Nanobody variants against ribosomal protein L29

The starting design is a 119-residue nanobody that sits against a mostly helical surface of the 50S ribosomal protein L29 from Bacteroidota, using all three CDR loops and part of its framework. All structures and outcomes here are computed, not measured, so real binding may differ.

Target sequence: MTERELRKLEATIRSKMEDIKAQRISLKDSGIGGLMNSLKKVDEALYEKILPEYKKMAASANIFK

Starting design: QLQLVETGGGLVKPGGSLRLSCVVSGFTVEDDTFAWVRQAPGKELEWVSSILVPDDETYYEDSVKGRFTISTDNAKNTLYLQMSSLKPEDTAVYYCARYDFQAGRYSYWGQGTQVTVSS

Modelled complex:
Amino acid sequence: MTERELRKLEATIRSKMEDIKAQRISLKDSGIGGLMNSLKKVDEALYEKILPEYKKMAASANIFK
Amino acid sequence: QLQLVETGGGLVKPGGSLRLSCVVSGFTVEDDTFAWVRQAPGKELEWVSSILVPDDETYYEDSVKGRFTISTDNAKNTLYLQMSSLKPEDTAVYYCARYDFQAGRYSYWGQGTQVTVSS
């Protein structure tokens, strides 16, 4: 994966977390689990950096809105 | 094998209190995100509360803030929902659930426990 592709993947993950927190998309329909899995495979250090934020977002989300 | 089992439901008068328990097996409560979800008769599922362990950050749906408290006891591998100032609108089957970070959704659910708030 190129540096540009990696930056796009990170940006997509962060955008989805914001959309979930703002209730613009639902947690279960976001596809965020798959994106995080993809990040882990290509850049484990960045995955570890984002993981606490992802866990907090998942806990804070209203899973039905 | 992973299992969640809710207990502690029952009949209570308005203004009363009740503590629900969710015993977890097959993984520890220590490193996870858990939620309480409820379903009133004839209604859709409604998220109630979540907790991020071990940070103990808690989140609540607006209608239950100040009345309900989510917590864990890691030694007993148990999740709790302390409910107080109960209202008839709180009548529902209450489920505990565990977030599946790979699937990106709550994939693990208990069987539910009935809470009935009535005069």

Residues are numbered sequentially along each chain, not by an antibody scheme. The binder's Thr33, Ser50 and Tyr59 gather around target Ala59, while its Leu52 and Glu57 meet the target's Lys55 and Lys56. In CDR3, Tyr99 and Phe101 lie against target Tyr54, Gln102 reaches target Asn37, and Tyr106 rests on target Ile63. Framework residues Val37, Leu45 and Trp47 surround target Phe64. Every mutation is made in the working design, meaning the best binder so far.

Design 1. Q: Does T33V compromise recognition of the target? A: No, recognition is predicted to improve. In CDR1, valine rests against target Ala59 just as threonine does. It has a similar shape but a methyl in place of the hydroxyl, which probably suits this nonpolar contact better. T33V is carried forward.

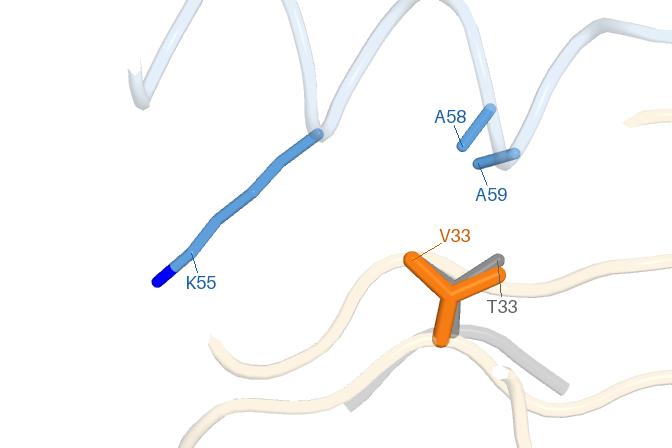
T33V beside target Lys55, Ala58 and Ala59, with the old side chain gray, the new one orange and target residues blue. Each close-up shows one of several predicted models, with close polar atoms joined by dashes; only those that persist from model to model count as bonds in the text.

Design 2. Q: How would you characterise the effect of V33T with E57S on binding? A: Unfavourable: predicted binding suffers. Threonine still meets target Ala59, but in CDR2 the short, neutral serine loses the salt bridge to target Lys56 and only grazes it. Both mutations may contribute, and neither is kept.

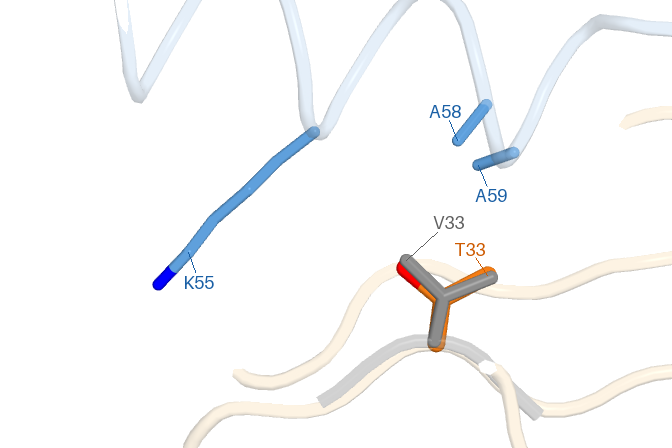
V33T beside target Lys55, Ala58 and Ala59.

Design 3. Q: Would you expect L52V with Y99F to destabilise the complex? A: No, it is predicted to be stabilised. In CDR2, the smaller Val52 keeps target Lys55 but leaves Lys56. Phe99 stays against target Tyr54 and Ala58, giving up the hydrogen bond to Tyr54 and, in this model, the Leu27 contact. Binder Val33 gains target Lys55 and Ala58, and the backbone of binder Val53 hydrogen-bonds to that lysine, suggesting a closer fit. Both mutations join the working design, though this comparison cannot separate their effects.

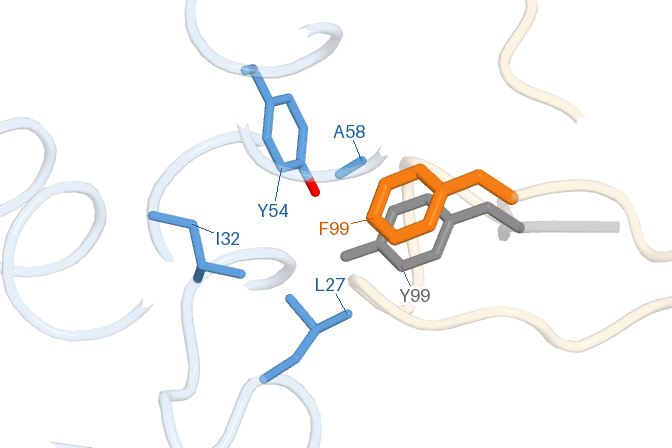
Y99F among target Leu27, Ile32, Tyr54 and Ala58.

Design 4. Q: Should I expect F101L to leave binding intact, or change it? A: Predicted binding stays about the same. Leucine preserves this CDR3 position's packing with target Leu51 and Tyr54 and its backbone hydrogen bond to Tyr54, losing only Lys55. A sizeable aliphatic side chain seems able to stand in for the ring. The working design retains Phe101.

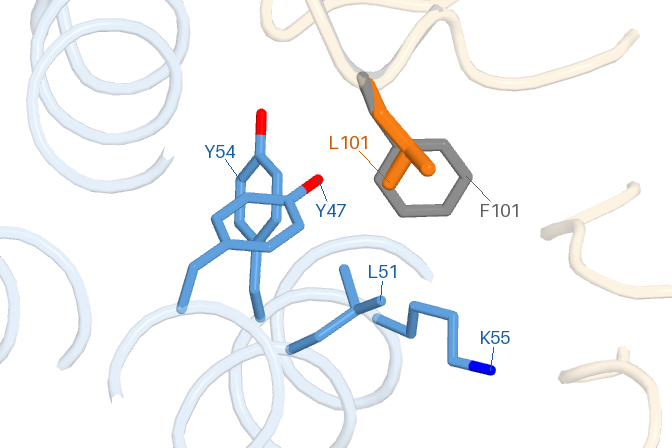
F101L near target Tyr47, Leu51, Tyr54 and Lys55.

Design 5. Q: How should the R105N variant rank against the working design? A: Above it in predicted binding. Arg105 in CDR3 has no steady target contact, whereas asparagine brushes target Leu27 and Lys28, and binder Tyr106 gains packing against that leucine. Removing a long, positive side chain near a lysine may help the loop settle. R105N is carried forward.

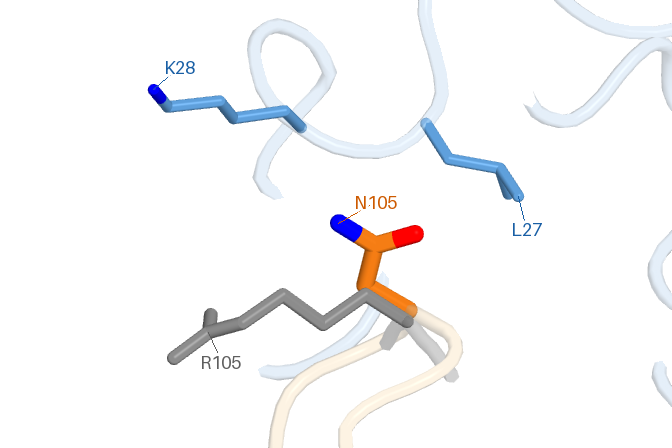
R105N beside target Leu27 and Lys28.

Design 6. Q: Does F99R with Q102S compromise recognition? A: Yes, predicted recognition is severely compromised. In the working design, Phe99 lies against target Leu27, Tyr54 and Ala58, and the Gln102 backbone hydrogen-bonds to target Asn37. The variant cannot be placed reliably, so its contacts are unknown. A charge in that nonpolar patch is a plausible cause, though arginine is not tested alone. Neither mutation is kept.

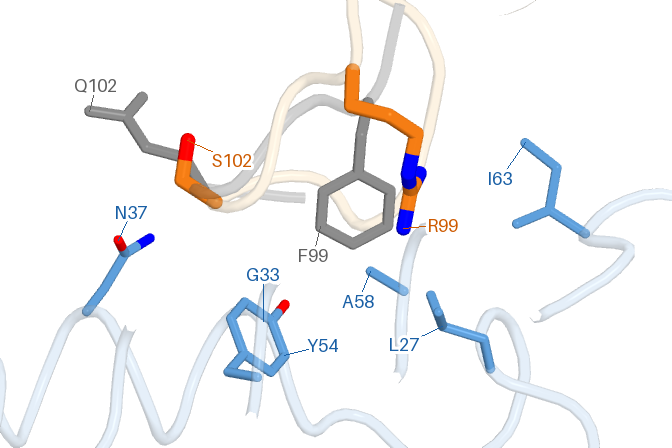
F99R and Q102S with nearby target residues, including Leu27, Asn37, Tyr54 and Ala58.

Design 7. Q: What is the effect of F99Y with Q102S on binding? A: Unfavourable: binding is expected to suffer. Ser102 keeps the backbone bond to target Asn37, and Tyr99 adds a hydrogen bond to target Tyr54. However, binder Val33, Phe101 and Tyr106 lose target Ala58, Leu51 and Leu27, respectively. The lost packing may outweigh the new bond, and the working design stands.

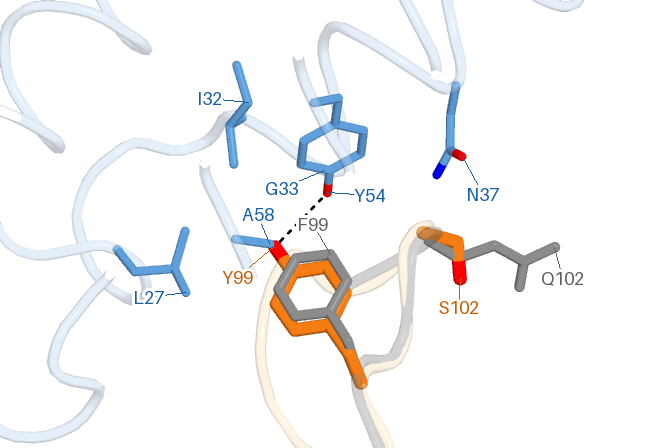
F99Y and Q102S with nearby target residues, including Leu27, Asn37, Tyr54 and Ala58.

Design 8. Q: Would you expect F101G with Q102T to destabilise the complex? A: Yes, the modelled complex is less stable. Both backbone hydrogen bonds survive, and Thr102 adds packing with target Asn37. Glycine, though, has no side chain to cover target Leu51, Tyr54 and Lys55, and binder Leu45 and Tyr106 also lose contacts. The missing ring is the likelier cause, but it is not isolated. Both mutations are dropped.

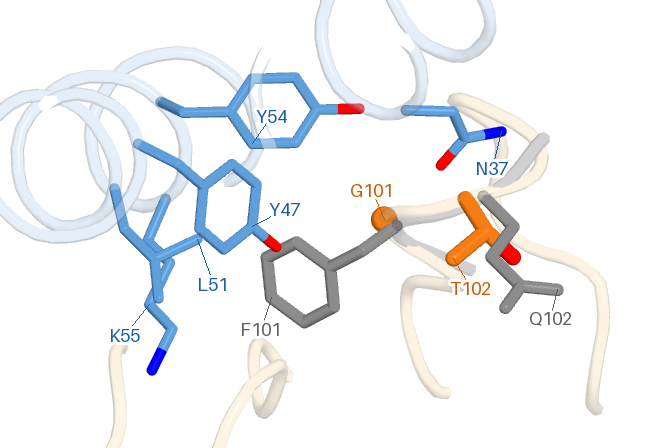
F101G and Q102T near target Asn37, Tyr47, Leu51, Tyr54 and Lys55.

Design 9. Q: Should I expect V33E to leave binding intact, or change it? A: Expect a large change for the worse. Val33 fits against target Lys55, Ala58 and Ala59, while the glutamate variant yields no dependable arrangement. Despite the nearby lysine, a longer, charged side chain probably fits poorly against two alanines. Val33 stays.

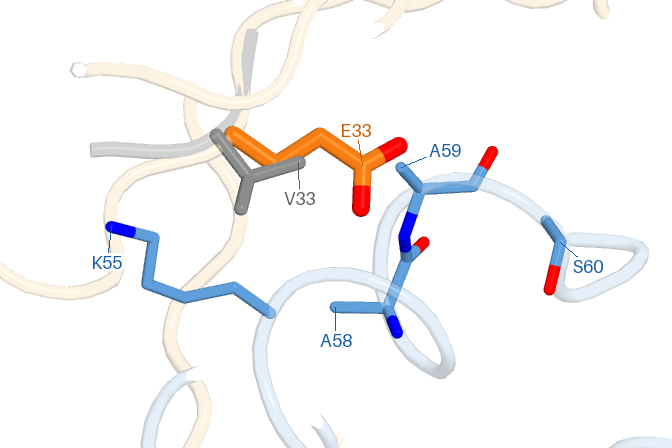
V33E laid onto the earlier design's pose, near target Lys55, Ala58, Ala59 and Ser60.

Design 10. Q: How should D31N with F99Y rank against the working design? A: Below it in predicted binding. Asp31 in CDR1 only skims target Leu51 and Lys55, whereas asparagine hydrogen-bonds to the lysine. Tyr99 again bonds to target Tyr54. Yet binder Val33 loses target Ala58, Tyr106 loses target Leu27, and Gln102 loses its bond to target Asn37. The new polar contacts apparently fail to compensate, and neither mutation is kept.

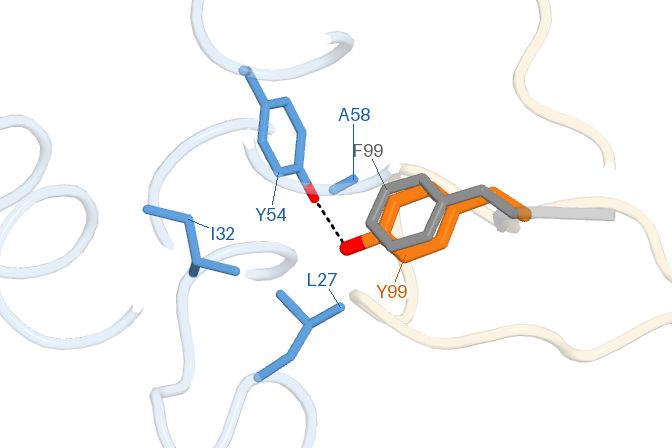
F99Y among target Leu27, Ile32, Tyr54 and Ala58.

Design 11. Q: Does F99Y alone compromise recognition? A: Yes, predicted recognition falls sharply. Tyrosine keeps the ring's contacts and bonds to target Tyr54, and binder Trp47 gains target Asn62. But binder Val33, Phe101 and Tyr106 lose the same packing as in design 7. This isolates the hydroxyl as costly, perhaps because accommodating it shifts the surrounding loops. The contacts do not explain why designs 7 and 10 suffer less. Phe99 stays.

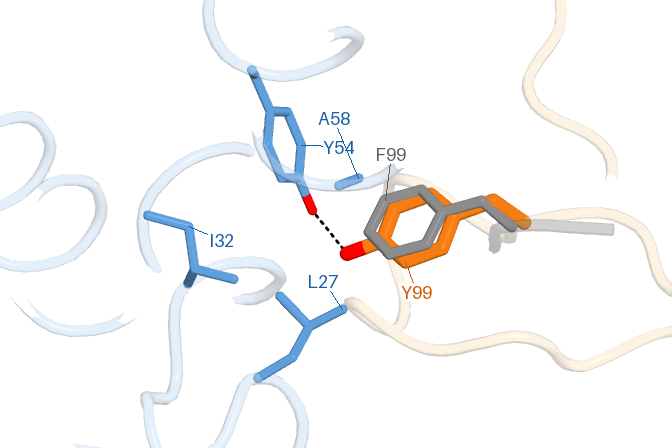
F99Y with target Leu27, Ile32, Tyr54 and Ala58 around it.

Design 12. Q: How would you characterise the effect of V53W on binding? A: Very unfavourable: computed binding suffers greatly. Val53 in CDR2 hydrogen-bonds to target Lys55 through its backbone. Tryptophan makes no lasting contact, and binder Tyr106 loses target Leu27. The bulky ring may disturb the loop shape that presents the backbone. Val53 is retained.

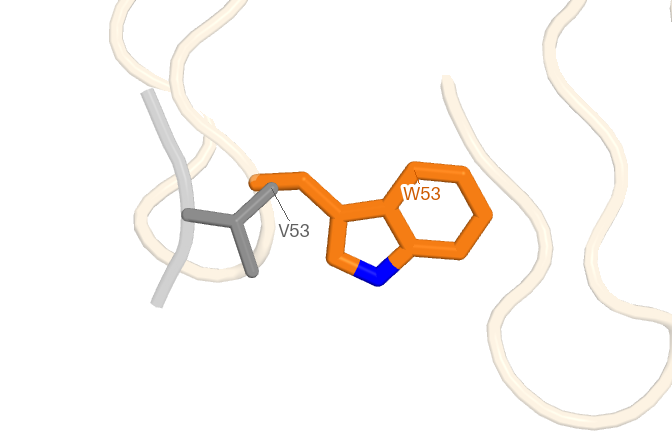
V53W, with no target residue close enough to be drawn.

Design 13. Q: Would you expect Y106E to destabilise the complex? A: Yes, strong destabilisation is predicted. Tyr106 spans target Leu27 and Ile63 and hydrogen-bonds to the backbone of target Ala58. With glutamate, the binder finds no trustworthy placement. A carboxylate is presumably a poor substitute for a ring between hydrophobic side chains. Tyr106 stays.

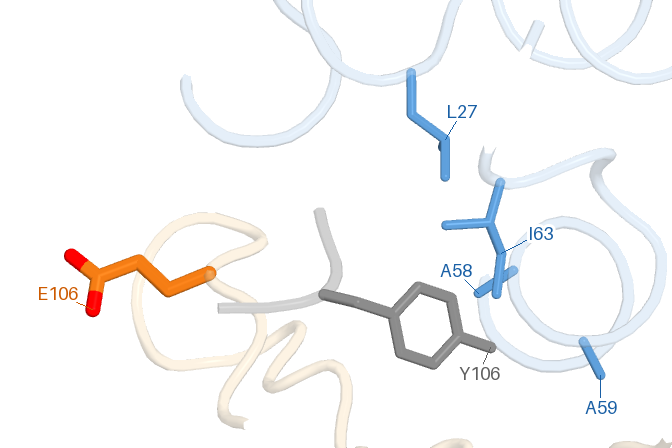
Y106E laid onto the earlier design's pose, near target Leu27, Ala58, Ala59 and Ile63.

Design 14. Q: Should I expect V33Y with F101Y to leave binding intact, or change it? A: Predicted binding changes, much for the worse. Tyr33 bonds to the backbone of target Ala58 but leaves Lys55, and Tyr101 loses target Leu51. Some contacts appear elsewhere, but binder Ser50 loses its bond to target Ala59, Val52 leaves target Lys55, and Phe99 leaves target Tyr54. Extra bulk at position 33 may displace its neighbours, although either mutation could be responsible. Both are dropped.

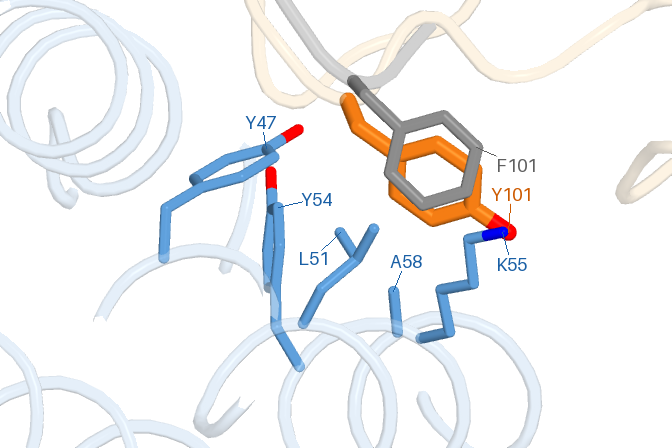
F101Y near target Tyr47, Leu51, Tyr54, Lys55 and Ala58.

Design 15. Q: Where should the F99S variant rank against the working design? A: Far below it in predicted binding. The model cannot position this variant with confidence. Serine is probably too small and polar to replace a ring that covers target Leu27, Tyr54 and Ala58. The mutation is not kept.

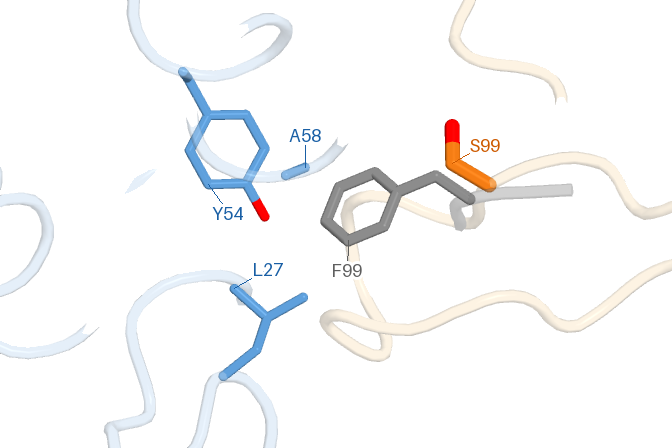
F99S beside target Leu27, Tyr54 and Ala58.

Design 16. Q: Does Y106M compromise recognition? A: Yes, modelled recognition is much poorer. Methionine still meets target Ile63, but lacks both the packing with target Leu27 and the hydrogen bond to target Ala58. Hydrophobicity alone seems insufficient here, and the working design keeps tyrosine.

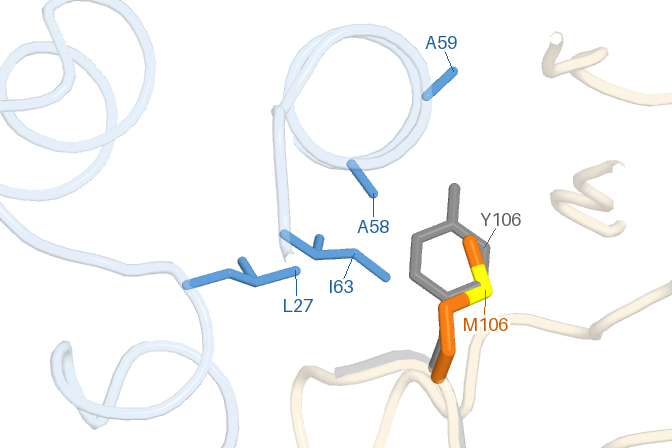
Y106M near target Leu27, Ala58, Ala59 and Ile63.

Design 17. Q: What is the effect of F99M on binding? A: Unfavourable: predicted binding drops steeply. Methionine reaches target Leu27 and Ala58 but misses Tyr54. Binder Val33 and Phe101 also lose packing, and Gln102 loses its bond to target Asn37. A flexible chain apparently cannot support this region as the flat ring does. Phe99 remains.

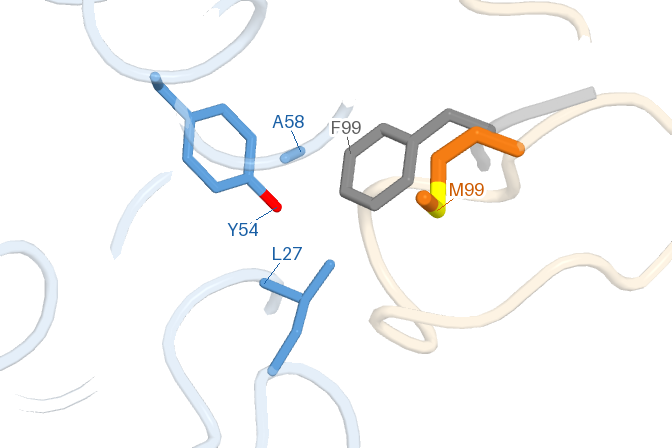
F99M beside target Leu27, Tyr54 and Ala58.

Design 18. Q: Would you expect A103Y to destabilise the complex? A: Yes, lower stability is predicted. At this CDR3 position, alanine and tyrosine alike only graze target Gly33. Packing against target Leu27 passes from binder Tyr106 to Asn105, which may reflect a loop shift, but the contacts offer no firm explanation. Ala103 stays.

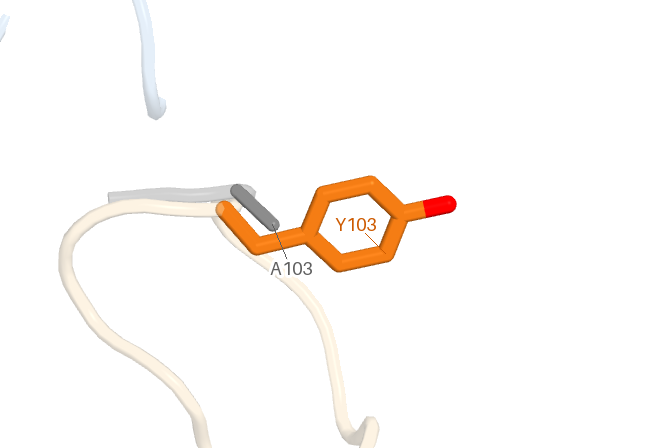
A103Y, with no target residue near enough to be drawn.

The best overall is design 5, which carries T33V, L52V, Y99F and R105N. Its predicted binding ranks far above that of the starting design, and its interface is modelled with confidence.

Final design: QLQLVETGGGLVKPGGSLRLSCVVSGFTVEDDVFAWVRQAPGKELEWVSSIVVPDDETYYEDSVKGRFTISTDNAKNTLYLQMSSLKPEDTAVYYCARFDFQAGNYSYWGQGTQVTVSS

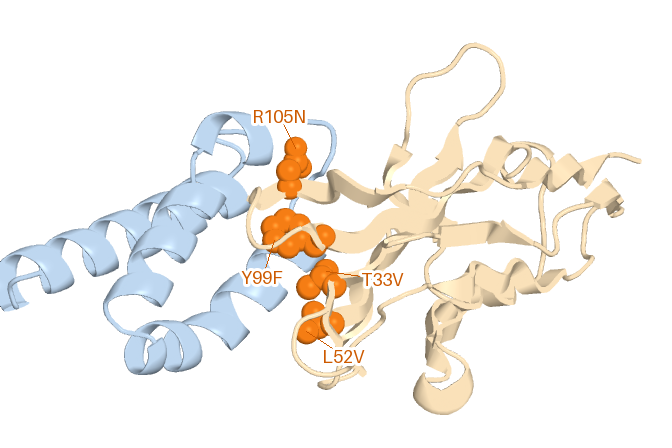
The whole final complex, with the target pale blue, the binder pale orange and side chains that differ from the start as orange spheres.

For this target, the predictions favour close nonpolar packing in the middle of the site. Binder position 99 does best with phenylalanine against target Leu27, Tyr54 and Ala58. Position 106 favours tyrosine, which links target Leu27 and Ile63 and bonds to the Ala58 backbone. Position 33 suits a compact valine against the target's alanines, while 101 accepts phenylalanine or leucine over target Leu51 and Tyr54.

Around this core, the favoured binder keeps valines at 52 and 53 and a neutral asparagine at 105. Its Asp55 and Glu57 form salt bridges with target Lys55 and Lys56, and its hydrophobic framework encloses target Phe64, although these contacts are not tested individually. The predictions argue against glutamate at 33 or 106, methionine in place of the ring at 99 or 106, serine at 99, and large aromatics at 53 or 103. They also disfavour tyrosine at 99, where an extra hydrogen bond comes with a loss of surrounding packing.